A nanobody against a LysR-type helix-turn-helix protein

A protein surface made of alanine, proline, leucine, isoleucine and tyrosine offers few side-chain hydrogen bonds, and charged residues nearby complicate the task of covering it. That is the problem posed by this largely helical site on an HTH lysR-type domain-containing protein from Actinomycetes. All structures and binding outcomes here are computed predictions, and none comes from an experiment.

Target sequence: MDVTLLSAFVRVSEIGSISEAAPVLGYSQPGLSQRIQSLERRLGCRLFERGPQGVQLTDTGAAVLPYARILLTVADELAATARRPVG

Starting nanobody: QVQLVESGGGLVQAGGSLRLSCAASGLTSDTLYVGWFRQAPGKEREFVAAIFRVGITTYADSVKGRFTISRDNSKNTQYLQMNSLKPEDTAVYYCAAFQRDRSRPGGATLYWGQGTQVTVSS

Folding the sequences together gives this model.
């Protein structure tokens, strides 16, 4: 599980639009769409569906989103700890 | 049957505070987490905060440092303390509970409340 895929998932969920999220994340729209699809294949589920204003979380997407956020937080803390170890 | 009822919403001025409550019935020891999502006018529903059975919490970046989720297991109630409110926090807030379904192996269900309106005026 690549943490960059989880980050893309979280940001798309916050913005509600792949086309709007792509430039914010520094991806092309097809590149961001491919990242979301790759995560969905790895998890074996759909995380987003078409919504009235763009994309919205499926029930499964909403259910797993808090787990994705925890994983990202721990990954950030791991990296920060490695840069400033205590003795 | 799991039922979630939100309360504590209302109108508040920017910089103010509100405390949302979510009273739950039908929850079991198999609840994996409880949390909050919100939906602002013209936007899709977005995650706000969650607290897991083991006590780990997570927050959307837009609310970190301002909102605090907690729970009282003796009352089957979770709370969202919202401080330093901004007009951008205006939304319908939904309580959610993610519960393991004992009748289906590996199954779990995400339950939703009806929502409570929070309006932050400038």
């Amino acid at each position: 599980m690549d943490v960059t895929l989880l980050s893309a998932f979280v940001r798309v969920s916050e913005i509600g639009s792949i086309s709007e999220a792509a430039p914010v994340l520094g991806y092309s729209q097809p590149g961001l769409s491919q990242r979301i699809q790759s995560l969905e294949r790895r998890l074996g589920c759909r995380l987003f569906e078409r919504g009235p204003q763009g994309v919205q979380l499926t029930d499964t997407g909403a259910a797993v989103l808090p787990y994705a956020r925890i994983l990202l937080t721990v990954a950030d803390e791991l990296a920060a700890t490695a840069r400033r170890p205590v003795g | 049957q799991v039922q979630l009822v939100e309360s504590g919403g209302g109108l508040v001025q920017a910089g103010g505070s509100l405390r949302l409550s979510c009273a739950a019935s039908g929850l079991t020891s198999d609840t994996l987490y409880v949390g909050w999502f919100r939906q602002a006018p013209g936007k899709e529903r977005e995650f706000v905060a969650a607290i897991f059975r083991v006590g780990i919490t997570t927050y959307a970046d837009s609310v970190k440092g301002r909102f605090t989720i907690s729970r009282d297991n003796s009352k089957n109630t979770q709370y969202l303390q919202m401080n330093s409110l901004k007009p951008e926090d205006t939304a319908v807030y939904y309580c959610a509970a993610f519960q393991r379904d004992r009748s289906r192996p590996g199954g779990a269900t995400l339950y939703w409340g009806q929502g409570t309106q929070v309006t932050v005026s400038s």

Numbering runs sequentially along each chain, without an antibody scheme. Each round mutates the nanobody and compares the result with the working design, the best so far.

Round 1 is D30N+L110E. Asp30 has no lasting target contact, while Leu110 in CDR3 rests on the target's Ala62 and Ala63. Predicted affinity is far lower, and the variant cannot be placed reliably. A carboxylate probably suits those methyl groups poorly, although paired mutations leave the blame uncertain.

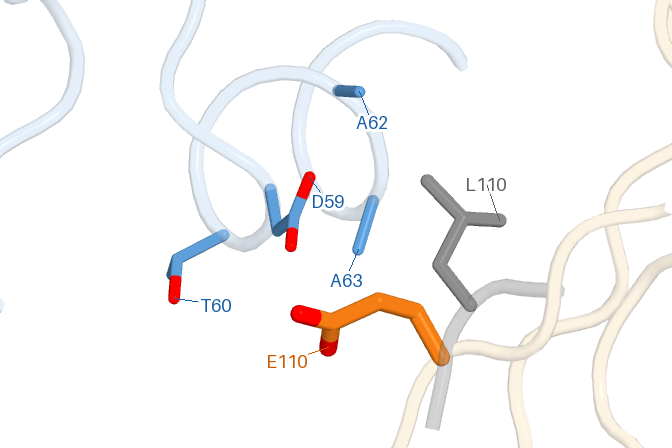
L110E beside target Asp59, Ala62 and Ala63, with the old side chain gray, the new one orange and the target blue. The close-ups each come from a single predicted structure, whose polar contacts are dashed; only those that persist from model to model count as bonds in the text.

Round 2, F52D+F98T, replaces two rings: Phe52 in CDR2 covers the target's Pro66, Tyr67 and Ile70, and Phe98 in CDR3 meets its Ala63 and Tyr67. The variant is predicted to bind much more weakly, with no dependable arrangement. Small polar residues presumably leave this nonpolar surface uncovered.

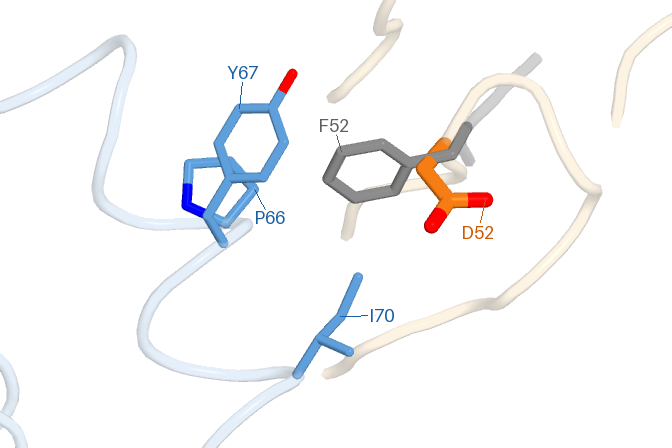
F52D overlaid on the earlier pose, near target Pro66, Tyr67 and Ile70.

Round 3 brings Y33K+T58Y. Tyr33 in CDR1 lies against the target's Ala63, Pro66 and Tyr67 and hydrogen-bonds to the backbone of its Ala62 and Ala63. The binder's Thr58 touches target Pro66 and Ile70. Predicted affinity falls steeply, and the binding mode becomes uncertain. Lysine may bury a charge, and tyrosine may overfill the threonine's space.

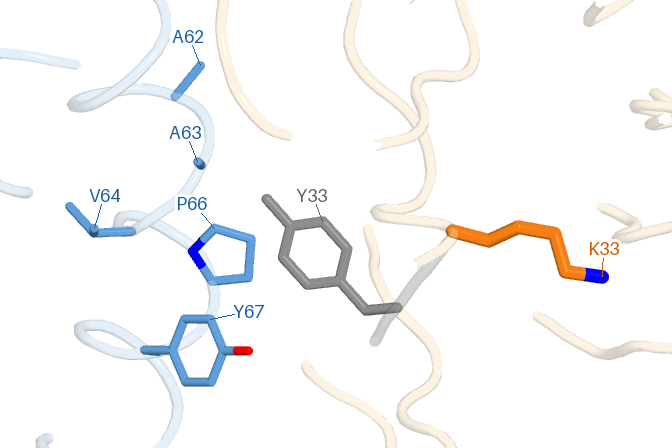
Y33K overlaid on the earlier pose, near target Ala62, Ala63, Pro66 and Tyr67.

Round 4, Y33F+T58I, removes the hydroxyls from the same two residues, the backbone-bonding tyrosine and the threonine over target Pro66 and Ile70. Much weaker binding is predicted, without a trustworthy complex. Either change could be responsible.

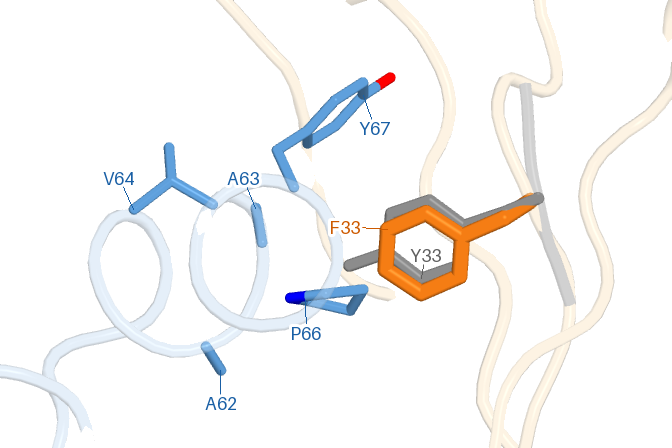
Y33F overlaid on the earlier pose, near target Ala62, Ala63, Pro66 and Tyr67.

Round 5 pairs that tyrosine mutation with one at Ala108, which makes no steady contact: Y33F+A108S. Predicted affinity is higher, and this becomes the working design. Phe33 loses the hydrogen bonds but keeps the ring contacts, while Leu110 trades target Ala63 for Asp59. The tyrosine hydroxyl thus seems dispensable, which points to T58I in round 4, though Ser108 may contribute here.

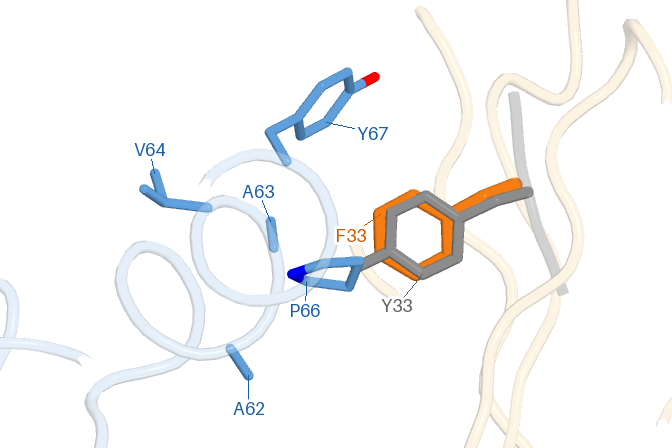
Y33F beside target Ala62, Ala63, Pro66 and Tyr67.

Round 6 is Y59S+L110P. The binder's Tyr59 hydrogen-bonds through its backbone to target Arg69, and Leu110 now touches target Asp59 and Ala62. This pair is predicted to bind far more weakly and finds no convincing placement. Serine could keep a backbone bond, so suspicion falls on proline, which shortens the side chain and constrains the loop.

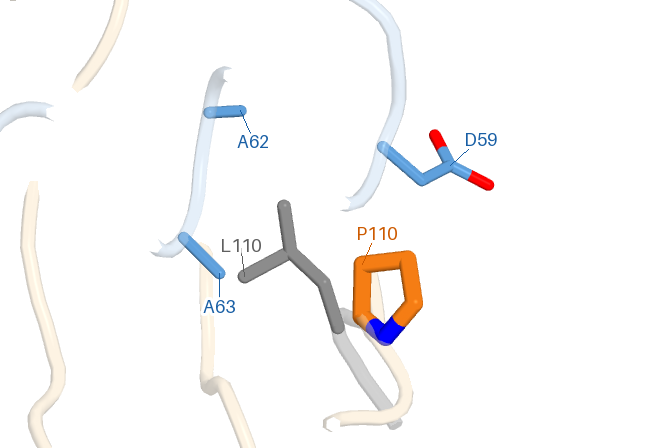
L110P beside target Asp59, Ala62 and Ala63.

In round 7, I56V+L110N alters Ile56, which leans on the target's Ile70, and the leucine over its Asp59 and Ala62. Predicted affinity is much lower, and the pose is unresolved. Both substitutions remove nonpolar surface, a plausible cause.

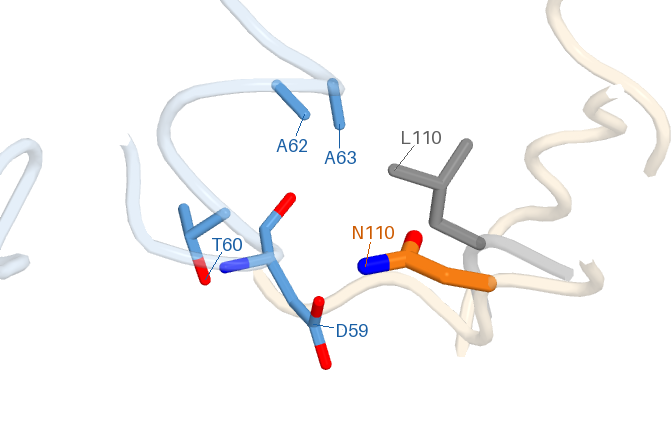
L110N beside target Asp59, Ala62 and Ala63.

Round 8, I56S+F98M, changes the same partner of target Ile70 and the ring against target Ala63 and Tyr67. The prediction is for far weaker binding, with no settled geometry. Serine offers little nonpolar cover, and methionine may be a poor substitute for a flat ring here.

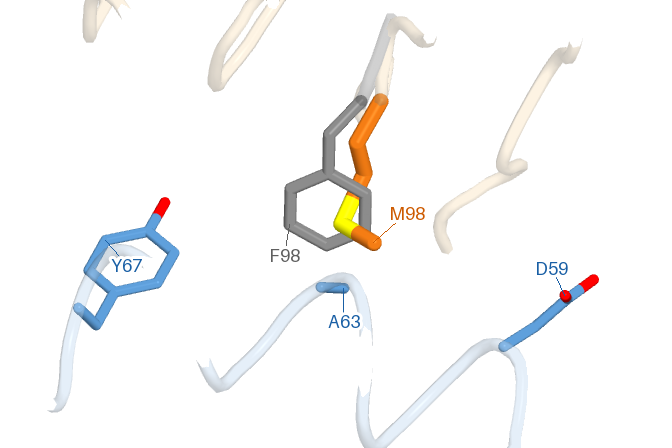
F98M overlaid on the earlier pose, near target Ala63 and Tyr67.

Round 9 introduces L32D+F52Y. Leu32 only grazes the target's Tyr67, whereas Phe52 spans its Pro66, Tyr67 and Ile70. Predicted affinity drops sharply, and no credible complex emerges. The added hydroxyl may lack a partner, or the aspartate may disturb CDR1.

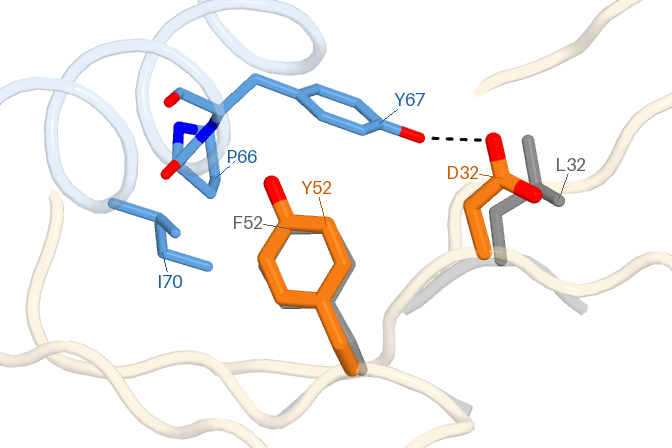
L32D and F52Y with target Pro66, Tyr67 and Ile70.

Round 10, L32M+V54S, changes that grazing leucine and Val54, which has no regular contact with the target. The variant is predicted to bind more tightly and is carried forward. Met32 still just brushes target Tyr67 and Ser54 makes no steady contact, so the contacts do not explain the gain.

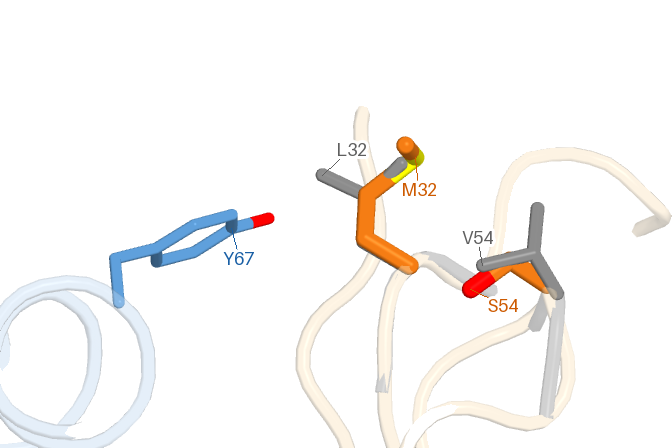
L32M and V54S with target Tyr67.

Round 11 combines T58V+L110P, at the threonine on target Pro66 and Ile70 and the leucine on target Asp59 and Ala62. Far lower affinity is predicted, and placement is unreliable. Proline recurs from round 6 and could account for both losses, so this says little about valine.

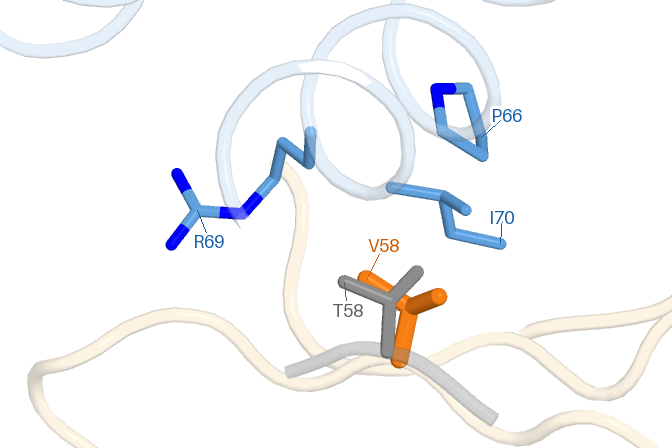
T58V overlaid on the earlier pose, near target Pro66, Arg69 and Ile70.

Round 12 is F33W+F52M. Both phenylalanines touch the target's Pro66 and Tyr67, with Phe33 also reaching Ala63 and Phe52 reaching Ile70. Predicted affinity is higher, and the working design takes both mutations. The new residues keep those contacts, and Trp33 adds a hydrogen bond to the backbone of target Ala63. The indole NH can serve a backbone carbonyl, and flexible methionine may accommodate the larger ring, but their contributions cannot be separated.

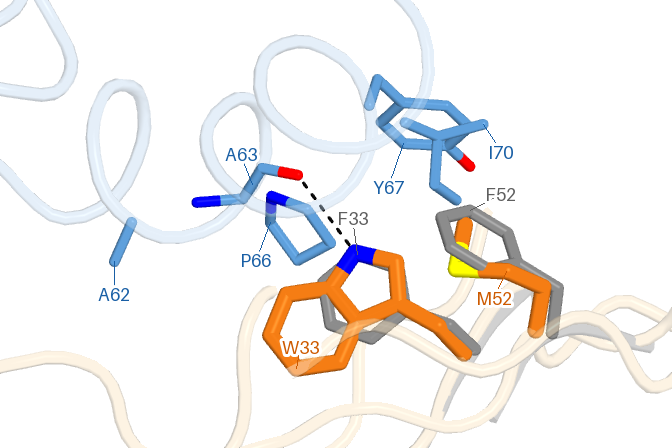
F33W and F52M beside target Ala63, Pro66, Tyr67 and Ile70.

Round 13, F98D+L110R, puts charges in place of the ring on target Ala63 and Tyr67 and the leucine on target Asp59 and Ala62. The result is predicted to bind much more weakly, in no well-defined orientation. Arginine might pair with that aspartate, but removing water from charges beside the alanines probably costs more.

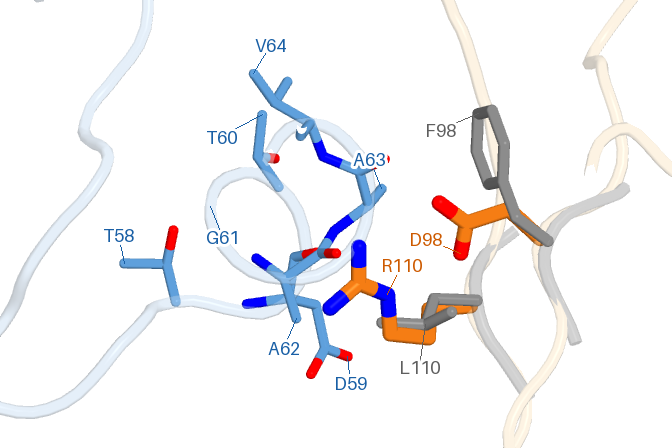
F98D and L110R overlaid on the earlier pose, near target Asp59, Ala62 and Ala63.

Round 14 makes A50R+F98W. Ala50 sits against the target's Pro66, and Phe98 against its Ala63 and Tyr67. Predicted affinity is far lower, leaving the complex in doubt. Crowding is a likely cause, especially where arginine replaces a methyl group.

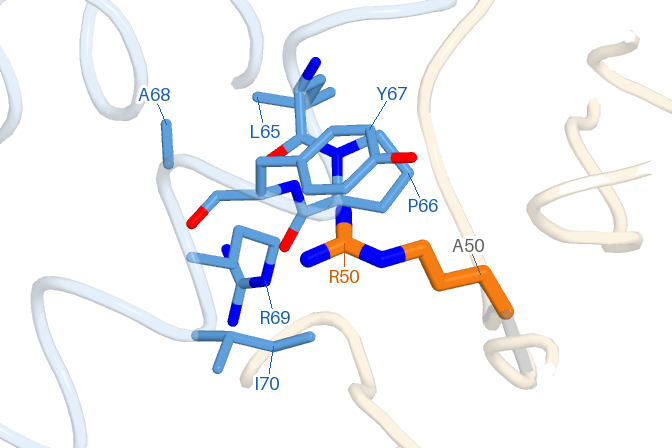
A50R overlaid on the earlier pose, near target Leu65, Pro66 and Arg69.

Round 15, Y59N+F98Y, changes the tyrosine whose backbone bonds to target Arg69 and the phenylalanine on target Ala63 and Tyr67. Predicted affinity is essentially unchanged, and the working design stays. Asn59 keeps the bond, as a main-chain interaction allows. Tyr98 retains target Ala63 but loses Tyr67, while the binder's Thr58 gains contact and a hydrogen bond with target Arg69. These shifts may offset each other.

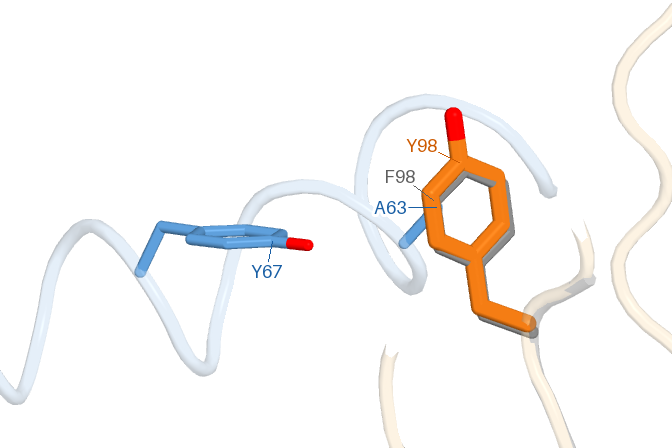
F98Y with target Ala63 and Tyr67.

Round 16 is M52F+T58L. Both old residues touch the target's Pro66 and Ile70, and Met52 also meets its Tyr67. The variant is predicted to bind far more weakly. Yet Phe52 keeps the same partners, Leu58 adds target Arg69, Leu110 regains target Ala63, and the binder's Lys64 is no longer near that like-charged arginine. These contacts do not explain the loss. Phe52 served in earlier designs, so Leu58 is suspect, though phenylalanine might also fit poorly alongside Trp33.

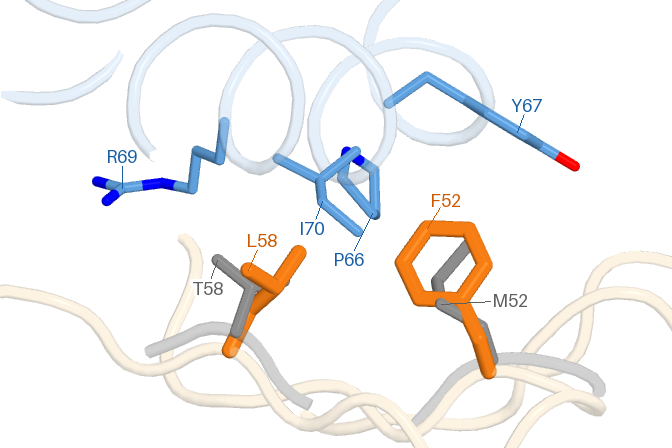
M52F and T58L beside target Pro66, Tyr67, Arg69 and Ile70.

Round 17, W33V+T58W, replaces the indole on target Ala63, Pro66 and Tyr67 and the threonine on target Pro66 and Ile70. Predicted affinity is much lower, with no reliable structure for the pair. Valine cannot supply the ring surface or its hydrogen bond, and tryptophan may be too bulky at 58.

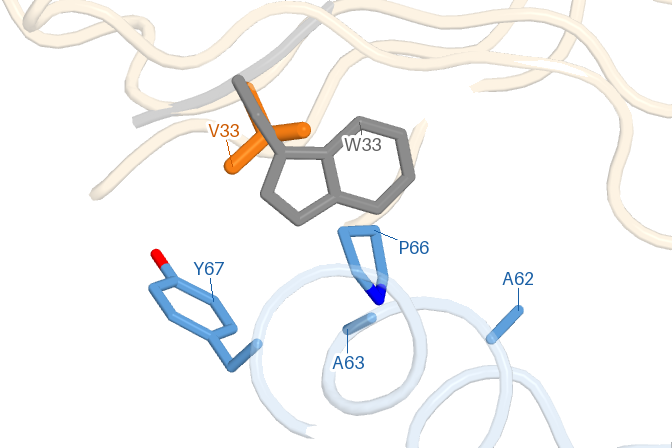
W33V overlaid on the earlier pose, near target Ala63, Pro66 and Tyr67.

The best design is the one from round 12, carrying L32M+Y33W+F52M+V54S+A108S relative to the start. It is predicted to bind far more tightly than the starting nanobody, and its interface is modelled with confidence.

Final nanobody: QVQLVESGGGLVQAGGSLRLSCAASGLTSDTMWVGWFRQAPGKEREFVAAIMRSGITTYADSVKGRFTISRDNSKNTQYLQMNSLKPEDTAVYYCAAFQRDRSRPGGSTLYWGQGTQVTVSS

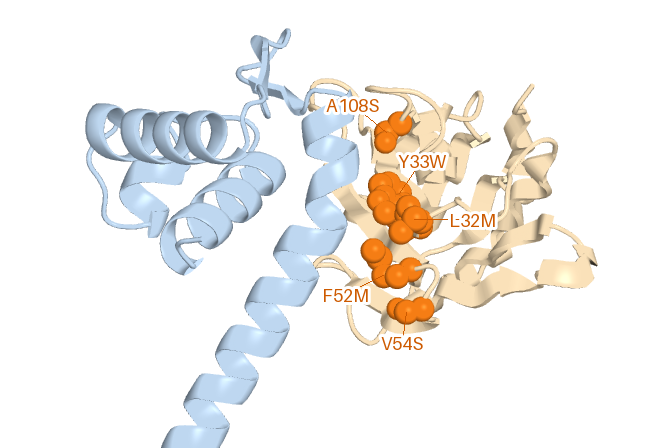
The final complex, with the target pale blue, the binder pale orange and side chains that differ from the start as orange spheres.

The predictions favor nonpolar cover over the target's Ala62, Ala63, Pro66, Tyr67 and Ile70. On the binder, that means an aromatic ring at 33, with tryptophan able to bond to the target backbone, methionine or phenylalanine at 52, and phenylalanine or perhaps tyrosine at 98. They also favor keeping Ala50 small and retaining Ile56, Thr58 and Leu110, since every variant replacing one of these fares much worse, although always with a second mutation.

The binder's framework completes the modelled interface, though these residues are never varied. Phe37, Phe47 and Trp112 cover target Ala62 and Leu65, Asp61 forms a salt bridge with target Arg69, Glu44 bonds to the backbone of target Gln53, and Trp112 bonds to target Asp59. The predictions argue against charges on the nonpolar patch, small polar replacements for its covering residues, extra bulk at 50 or 58, and proline at 110.